Q: What are the target and the starting design, and how do they fit together?
Target, a DUF3224 domain-containing protein: MSENPRLPAACLLLALAVAGGVSPGARAAEPPSSPPPAREAPMTQHAQGLFDVKLSPLDLHDKAGGDARRGRMALDKTFHGDLDATGSGEMLTAAGDAQGSAGYVAIERVTGTLHGRSGSFALQHSGTLTRGTPELSITVVPDSGTGALAGISGRMTITISDGKHHYDFRYTLPQP
Starting nanobody: EVQLVESGGGLVQAGGSLRLSCVASGITSGSNYMAWYRQPPGNERDWVATIGPFFTSYADSVKGRFTVSRDNAKNTLYLQMNSLEPEDTATYYCWDNDNKIWGQGTLVTVSS

The predicted pose of the binder on its target:
């Protein structure tokens, strides 16, 4: 009767003859420490406004003719409103075979002010179009905040209304 | 075989309007990112506008005067050009960024 050795053979608590793995602290009748004081969760804040965007085609790194359904673009934004900033980055696209089906990813750095706080942060995009139905995720790159925006986390949604691009940025910052 | 054919160019006086069309044929799947470019006489092509599923963008020189739109059911890209200026004189091309195809161009001449 053989056991599959894929699992680690040494669980610290499976110590027939292993003397060193179990510390006296695990056997000591020390009471569990009190939980740390509860910290209030950071409140989600909303920033809204309009943005302008420029999408300028760039050459792909590879030039294989059999993959003509991919694209690369420079992405430059100007945010107005609660986020008063510029964005700079790049976008990669791929088209599907069905009409109205595609995907994109992008990375951009946003620099300026957010509700009066100066700094920068990066956004990452993942967007899909499935026969005309859009799904879009835009989130802050972890630990990308700088200056007064250090520790920022959040997500952005965008809509087009009356020919204008609107953003709704829901974010948190560590306590002041 | 995929082709893009622009139309709607012509001679117009400054302050006037034109609407350009770009019809795609031979494409079995839709185009998601399309653009307008223009080439003034004796110059290189300049980007004018891009339209995609999530974004629409314009060059600063045309923002507020030009509007790009499309009808995906007809595989047609449009450029509405208002308040035309002599500096808008150019051959206008559509570009399908997904299929990497240029149109043949349509000439717009804006007289002062």
């Amino acid at each position: 009767m053989s056991e599959n050795p894929r699992l680690p053979a040494a669980c610290l608590l499976l110590a027939l003859a292993v003397a060193g793995g179990v510390s006296p602290g695990a056997r000591a009748a020390e009471p569990p420490s009190s939980p740390p004081p509860a910290r209030e969760a950071p409140m989600t804040q909303h920033a809204q406004g309009l943005f302008d965007v420029k999408l300028s085609p760039l050459d792909l790194h590879d030039k294989a003719g059999g993959d003509a359904r991919r694209g690369r673009m420079a992405l430059d934004k100007t945010f107005h409103g609660d986020l008063d900033a510029t964005g700079s980055g790049e976008m990669l696209t791929a088209a599907g075979d069905a009409q109205g089906s595609a995907g994109y990813v992008a990375i951009e750095r946003v620099t300026g002010t957010l509700h009066g706080r100066s700094g920068s942060f990066a956004l990452q995009h993942s967007g899909t179009l499935t026969r005309g139905t859009p799904e879009l995720s835009i989130t802050v790159v972890p630990d990308s905040g700088t200056g007064a925006l250090a520790g920022i986390s959040g997500r952005m949604t965008i809509t087009i209304s009356d020919g204008k691009h609107h953003y709704d940025f829901r974010y948190t910052l560590p306590q002041p | 075989e995929v082709q893009l054919v622009e139309s709607g160019g012509g001679l117009v006086q400054a302050g006037g309007s034109l609407r350009l069309s770009c019809v795609a044929s031979g494409i079995t799947s839709g185009s998601n990112y399309m653009a307008w470019y223009r080439q003034p006489p004796g110059n290189e092509r300049d980007w004018v506008a891009t339209i995609g599923p999530f974004f629409t963008s314009y060059a600063d020189s045309v923002k507020g005067r030009f509007t790009v739109s499309r009808d995906n059911a007809k595989n047609t890209l449009y450029l509405q050009m208002n308040s035309l200026e002599p500096e808008d004189t150019a051959t206008y091309y559509c570009w399908d960024n997904d299929n990497k195809i240029w149109g043949q161009g349509t000439l717009v001449t804006v007289s002062s």

A: Nothing here has been made or assayed; all structures and binding effects are predictions. Numbering runs sequentially along each chain, not by an antibody scheme.

The nanobody lies across the target's strands. Its CDR2 residues F54 and F55 cover a largely hydrophobic patch including target F51, V53, Y104 and L136, while its Y33 rests on target M73, M91 and T93. CDR1 reaches the target loop around D97, CDR3 meets target R70, M73 and A95, and framework D60 and K63 form salt bridges with target K54 and D52.

Q: What do Y33→R and N97→H do together?

A: The design underperforms in silico. Binder Y33 and N97 both lean on target M73, and once they are replaced, no reliable placement emerges. A charged arginine may suit the methionines poorly, but the two mutations cannot be separated.

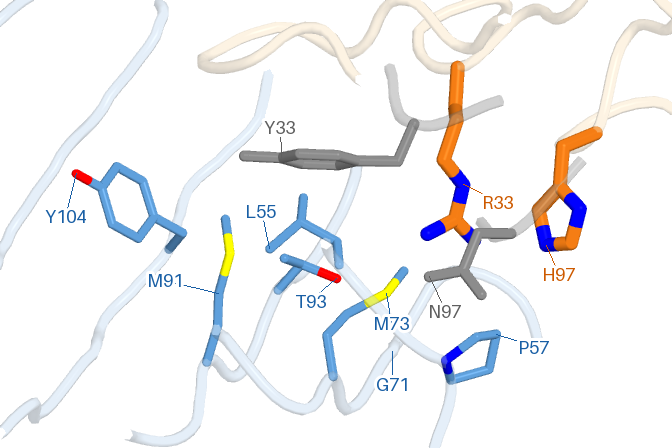
Y33→R and N97→H near target M73, M91 and T93, with old side chains gray, new ones orange and target residues blue. Each close-up shows one of several predicted models, with close polar atoms joined by dashes; the text goes by what most predictions agree on, which may be fewer bonds.

Q: How about S29→G with T56→I?

A: The pair is predicted to boost binding and becomes the incumbent. Binder I56 keeps the backbone hydrogen bond to target H165 and adds a nonpolar contact with I160. Position 29 gives up its bond to target D97, but neighboring G30 gains one to target G96. Binder T50 and D60 lose their holds on target L55 and K54. Either mutation could account for the gain.

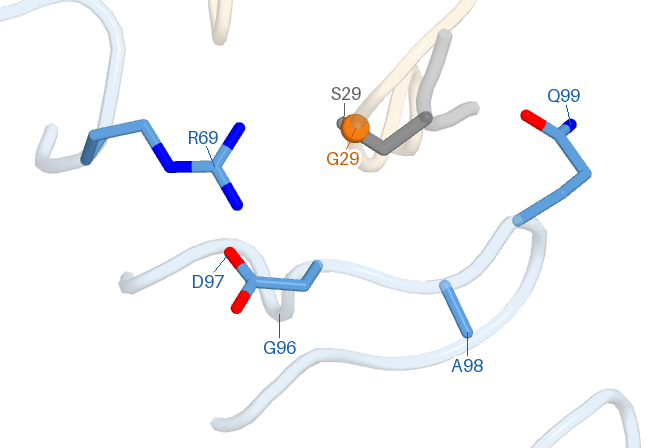
S29→G beside target G96, D97, A98 and Q99.

Q: Next, D98→Y in CDR3?

A: It is a far better predicted binder and is carried forward. The aspartate meets only target A95; tyrosine also lies along A68 through G71 and hydrogen-bonds to T93. Its broad ring and polar tip seem well matched to this site. The nanobody repositions, with its G29 and S31 bonding to the backbone of target G100 and S101, while its G30 and N32 lose their bonds.

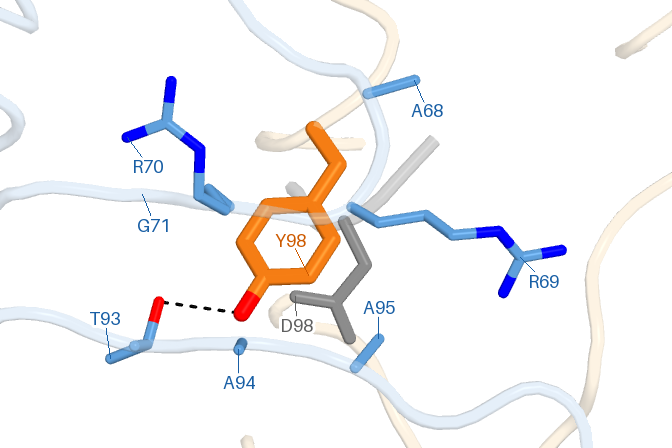
D98→Y among target A68 to G71, T93 and A95.

Q: And N32→H?

A: The calculation strongly disfavors it. Binder N32 has no persistent target contact in the incumbent, yet histidine leaves the docking uncertain. The contacts do not explain this.

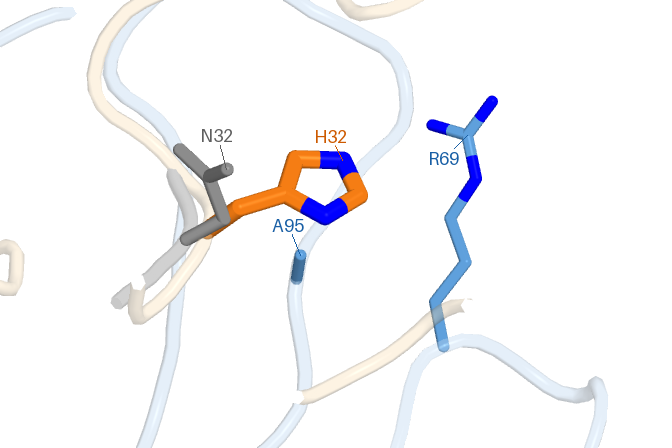
N32→H near target R69 and A95.

Q: What happens with N97→E?

A: It is predicted to diminish binding. The asparagine rests against target P57, whereas the glutamate only grazes P5 in an altered binding position, and binder Y33 loses target L55. The loss may reflect that movement more than the charge itself.

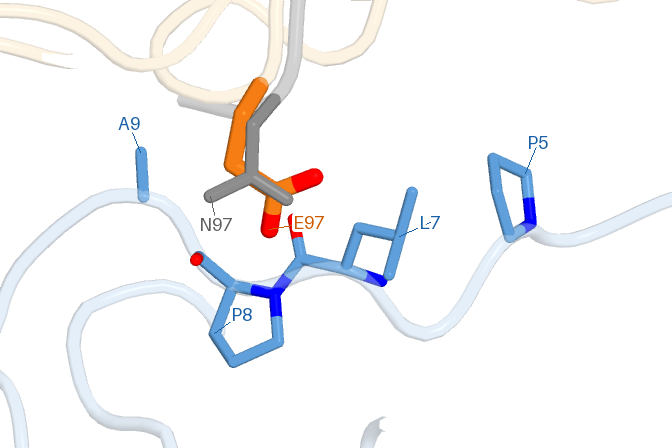
N97→E near target P5, L7 and P8, with the old binder laid onto the new pose.

Q: Take G29→Y, G30→K and F55→R together.

A: That design falls far below the incumbent in silico and has no dependable docking. Binder G29 bonds to target G100, and F55 sits among target F51, V53, M91 and Y104. Bulk replacing the glycines or charge entering that hydrophobic patch could each be responsible.

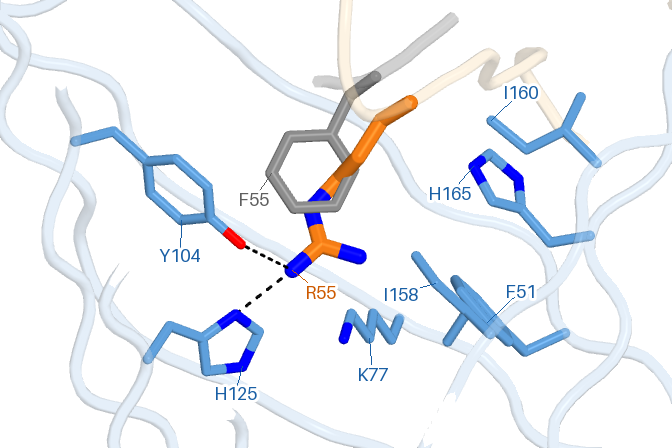
F55→R near target F51, K77 and Y104.

Q: What about S57→L?

A: Predicted binding drops sharply. The serine nestles against target V53 and hydrogen-bonds to its backbone; with leucine, the complex is not convincingly placed. Leucine cannot supply a side-chain hydrogen bond and may crowd the strand.

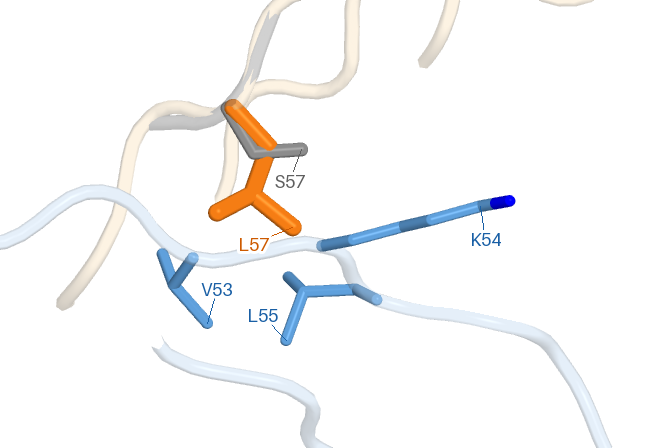
S57→L beside target V53, K54 and L55, with the variant laid onto the earlier design's pose.

Q: How does Y98→Q fare?

A: It is a poorer predicted binder. Glutamine touches target A68 and R69 and bonds to the A68 backbone, but loses R70, G71, A95 and the bond to T93. A new hydrogen bond apparently cannot replace the ring's coverage.

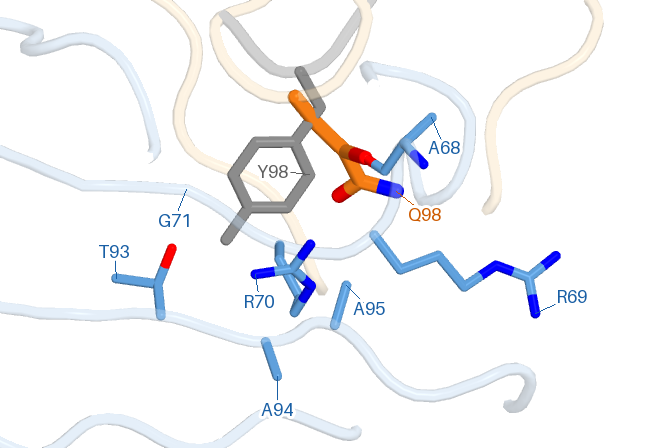
Y98→Q among target A68, R69, T93 and A95.

Q: And Y98→I?

A: This mutation also underperforms in silico. Isoleucine merely brushes target R69 and A95 and cannot bond to T93. Hydrophobicity alone seems insufficient without tyrosine's reach, flat shape or hydroxyl.

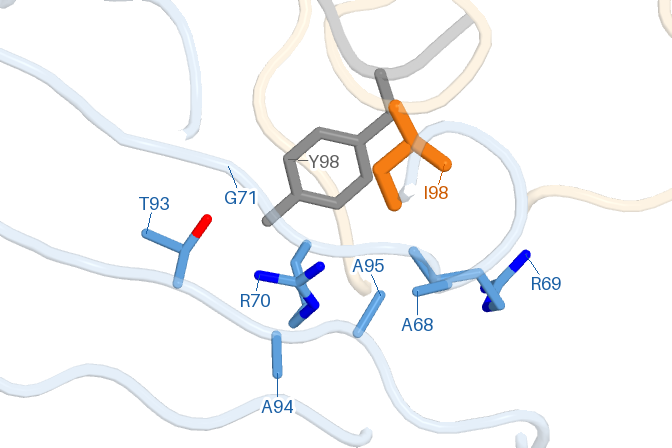
Y98→I among target R69, T93 and A95.

Q: What does N99→S do?

A: The calculation favors it, making this design the incumbent. The asparagine skims target A68 and the serine skims target D67, so direct contacts offer no clear explanation.

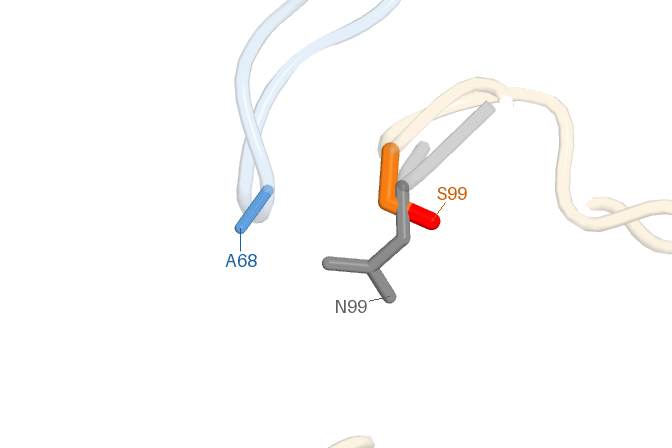
N99→S near target A68.

Q: How about P53→I?

A: It is predicted to diminish binding greatly. The proline lies against target A102, and isoleucine yields no trustworthy arrangement. Proline's compact, rigid ring may shape CDR2 so that F54 and F55 meet the target.

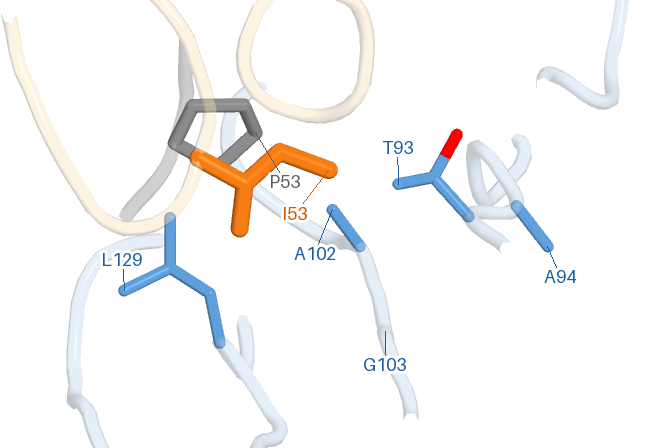
P53→I near target A102, G103 and L129, with the variant laid onto the earlier design's pose.

Q: What about N97→E now that S99 is present?

A: Predicted binding is essentially unchanged, and the incumbent stays. Glutamate keeps the contact with target P57 and adds M73, to no evident benefit. Its effect seems to depend on the surrounding sequence and pose.

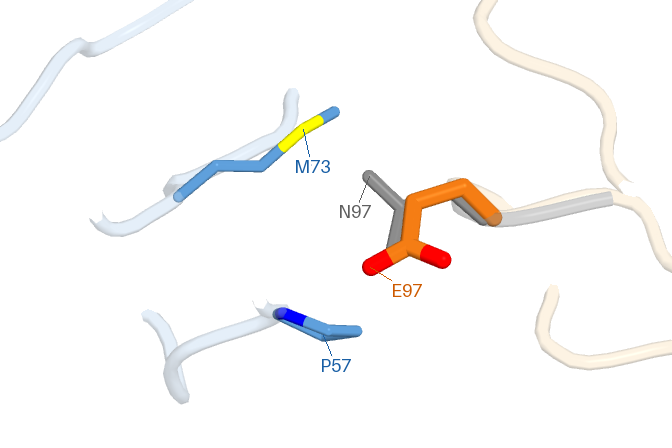
N97→E beside target P57 and M73.

Q: And T28→S?

A: The design ties with the incumbent in silico and is not kept. Threonine contacts target A98 and Q99; serine instead bonds to the backbone of G96 and D97, while binder K63 loses contact with target D52. These exchanges may cancel out.

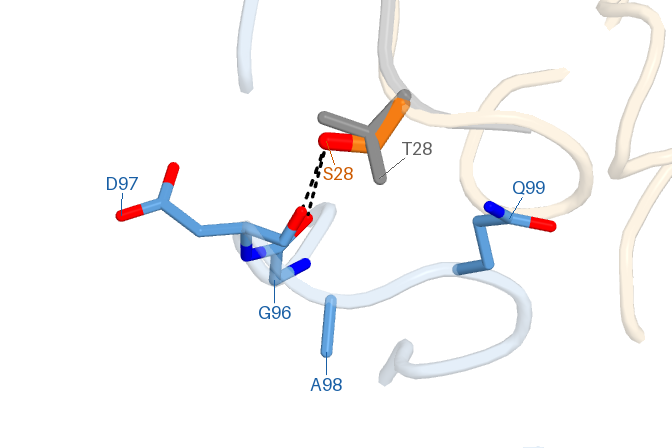
T28→S along target G96 to Q99.

Q: What follows from F55→Y, S57→G and Y58→E?

A: The result is a much poorer predicted binder, with no settled placement. The mutations add a hydroxyl to the ring facing target F51 and M91, remove the serine that bonds to target V53, and put a charge where Y58 grazes V53 and G163. No single one can be blamed.

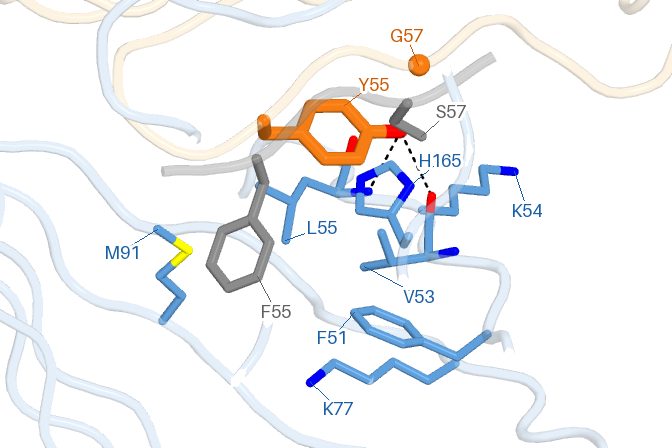
F55→Y and S57→G near target F51, V53, L55 and M91.

Q: How does Y33→F do?

A: It underperforms heavily in silico. Tyrosine contacts target L55, M73, M91 and T93, while phenylalanine leaves the binding position unresolved. Only the hydroxyl differs, so it appears important, though no hydrogen bond to the target accounts for that.

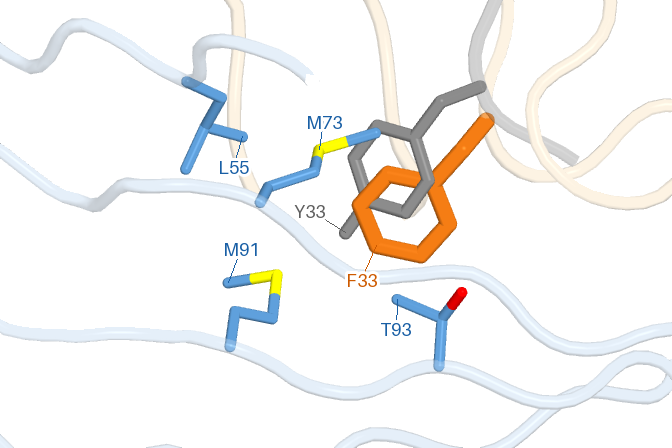
Y33→F among target L55, M73, M91 and T93.

Q: What about T28→S, G29→A and N97→E combined?

A: This design outperforms the incumbent in silico and replaces it. Binder S28 stays against target Q99 and E97 against target P57. A29 loses glycine's bond to target G100, but binder G30 gains one to Q99, S31 gains one to G100, and F55 adds target L55. The other two mutations are each neutral alone, which points toward alanine, though the combination may be what matters.

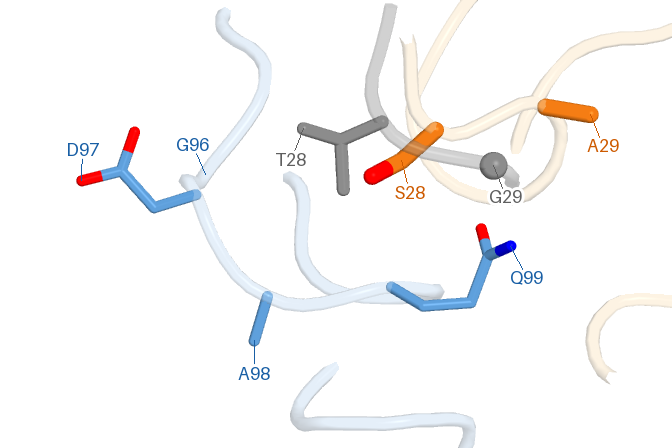
T28→S and G29→A along target G96 to Q99.

Q: And S31→Y with S99→L?

A: The calculation disfavors them by a wide margin. Binder S31 bonds to the backbone of target A98, G100 and S101; tyrosine only leans on Q99 and G100. The nanobody moves, and its S28, G30 and N72 lose contacts with Q99. L99 finds no lasting partner, where serine brushes target A68. Losing the S31 bonds is a plausible cause, but L99 may contribute.

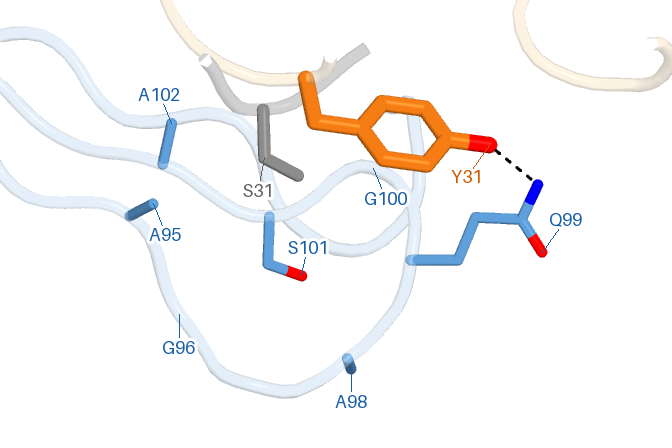
S31→Y beside target A98, Q99, G100 and S101.

Q: What does F55→I do?

A: It is predicted to weaken binding. Isoleucine keeps target V53, L55 and M91 and adds H165, but loses the aromatic F51 and Y104; binder S57 also loses target L55. The smaller, branched side chain probably fills the patch less well.

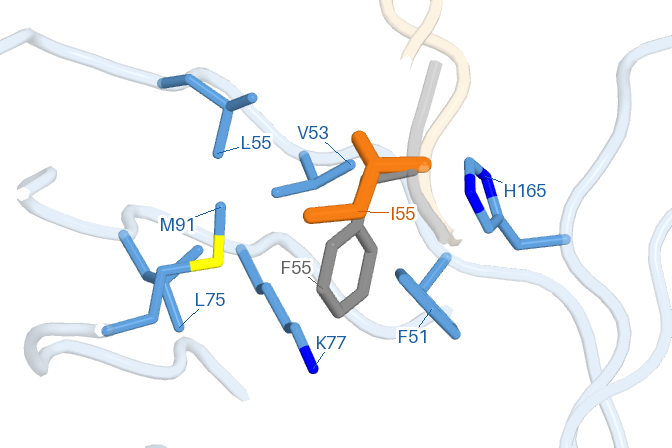
F55→I among target F51, V53, L55 and M91.

Q: Which design comes out best overall?

A: The one carrying T28→S, S29→A, T56→I, N97→E, D98→Y and N99→S. It is a far better predicted binder than the start, with a confidently modelled interface.
Final nanobody: EVQLVESGGGLVQAGGSLRLSCVASGISAGSNYMAWYRQPPGNERDWVATIGPFFISYADSVKGRFTVSRDNAKNTLYLQMNSLEPEDTATYYCWDEYSKIWGQGTLVTVSS

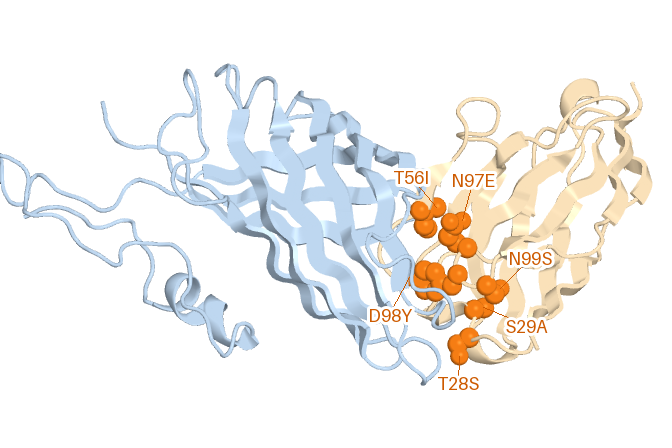
The final complex, with target pale blue, binder pale orange and side chains that differ from the start as orange spheres.

Q: So what does this target want from a binder?

A: The predictions favor aromatic rings across its strands. Binder F55 covers target F51, V53, M91 and Y104, F54 covers Y104, L129 and L136, and Y33 covers L55, M73 and M91. Y98, the clearest single gain, spans target A68 to R70 and bonds to T93.

Around these rings, the favored designs use small polar residues to meet exposed backbone: S31 at the target's A98 to S101 loop and S57 at its V53. They keep P53 and N32, with small residues at 29, 30 and 99. Binder I56 offers a nonpolar side chain to target I160, and K63 pairs with target D52, though neither is varied alone.

The calculations argue against removing Y33's hydroxyl, replacing the ring at 55 or 98, swapping out P53, or enlarging 32 or 57. Bulk at 29 to 31 also looks risky, although that evidence comes only from combined mutations.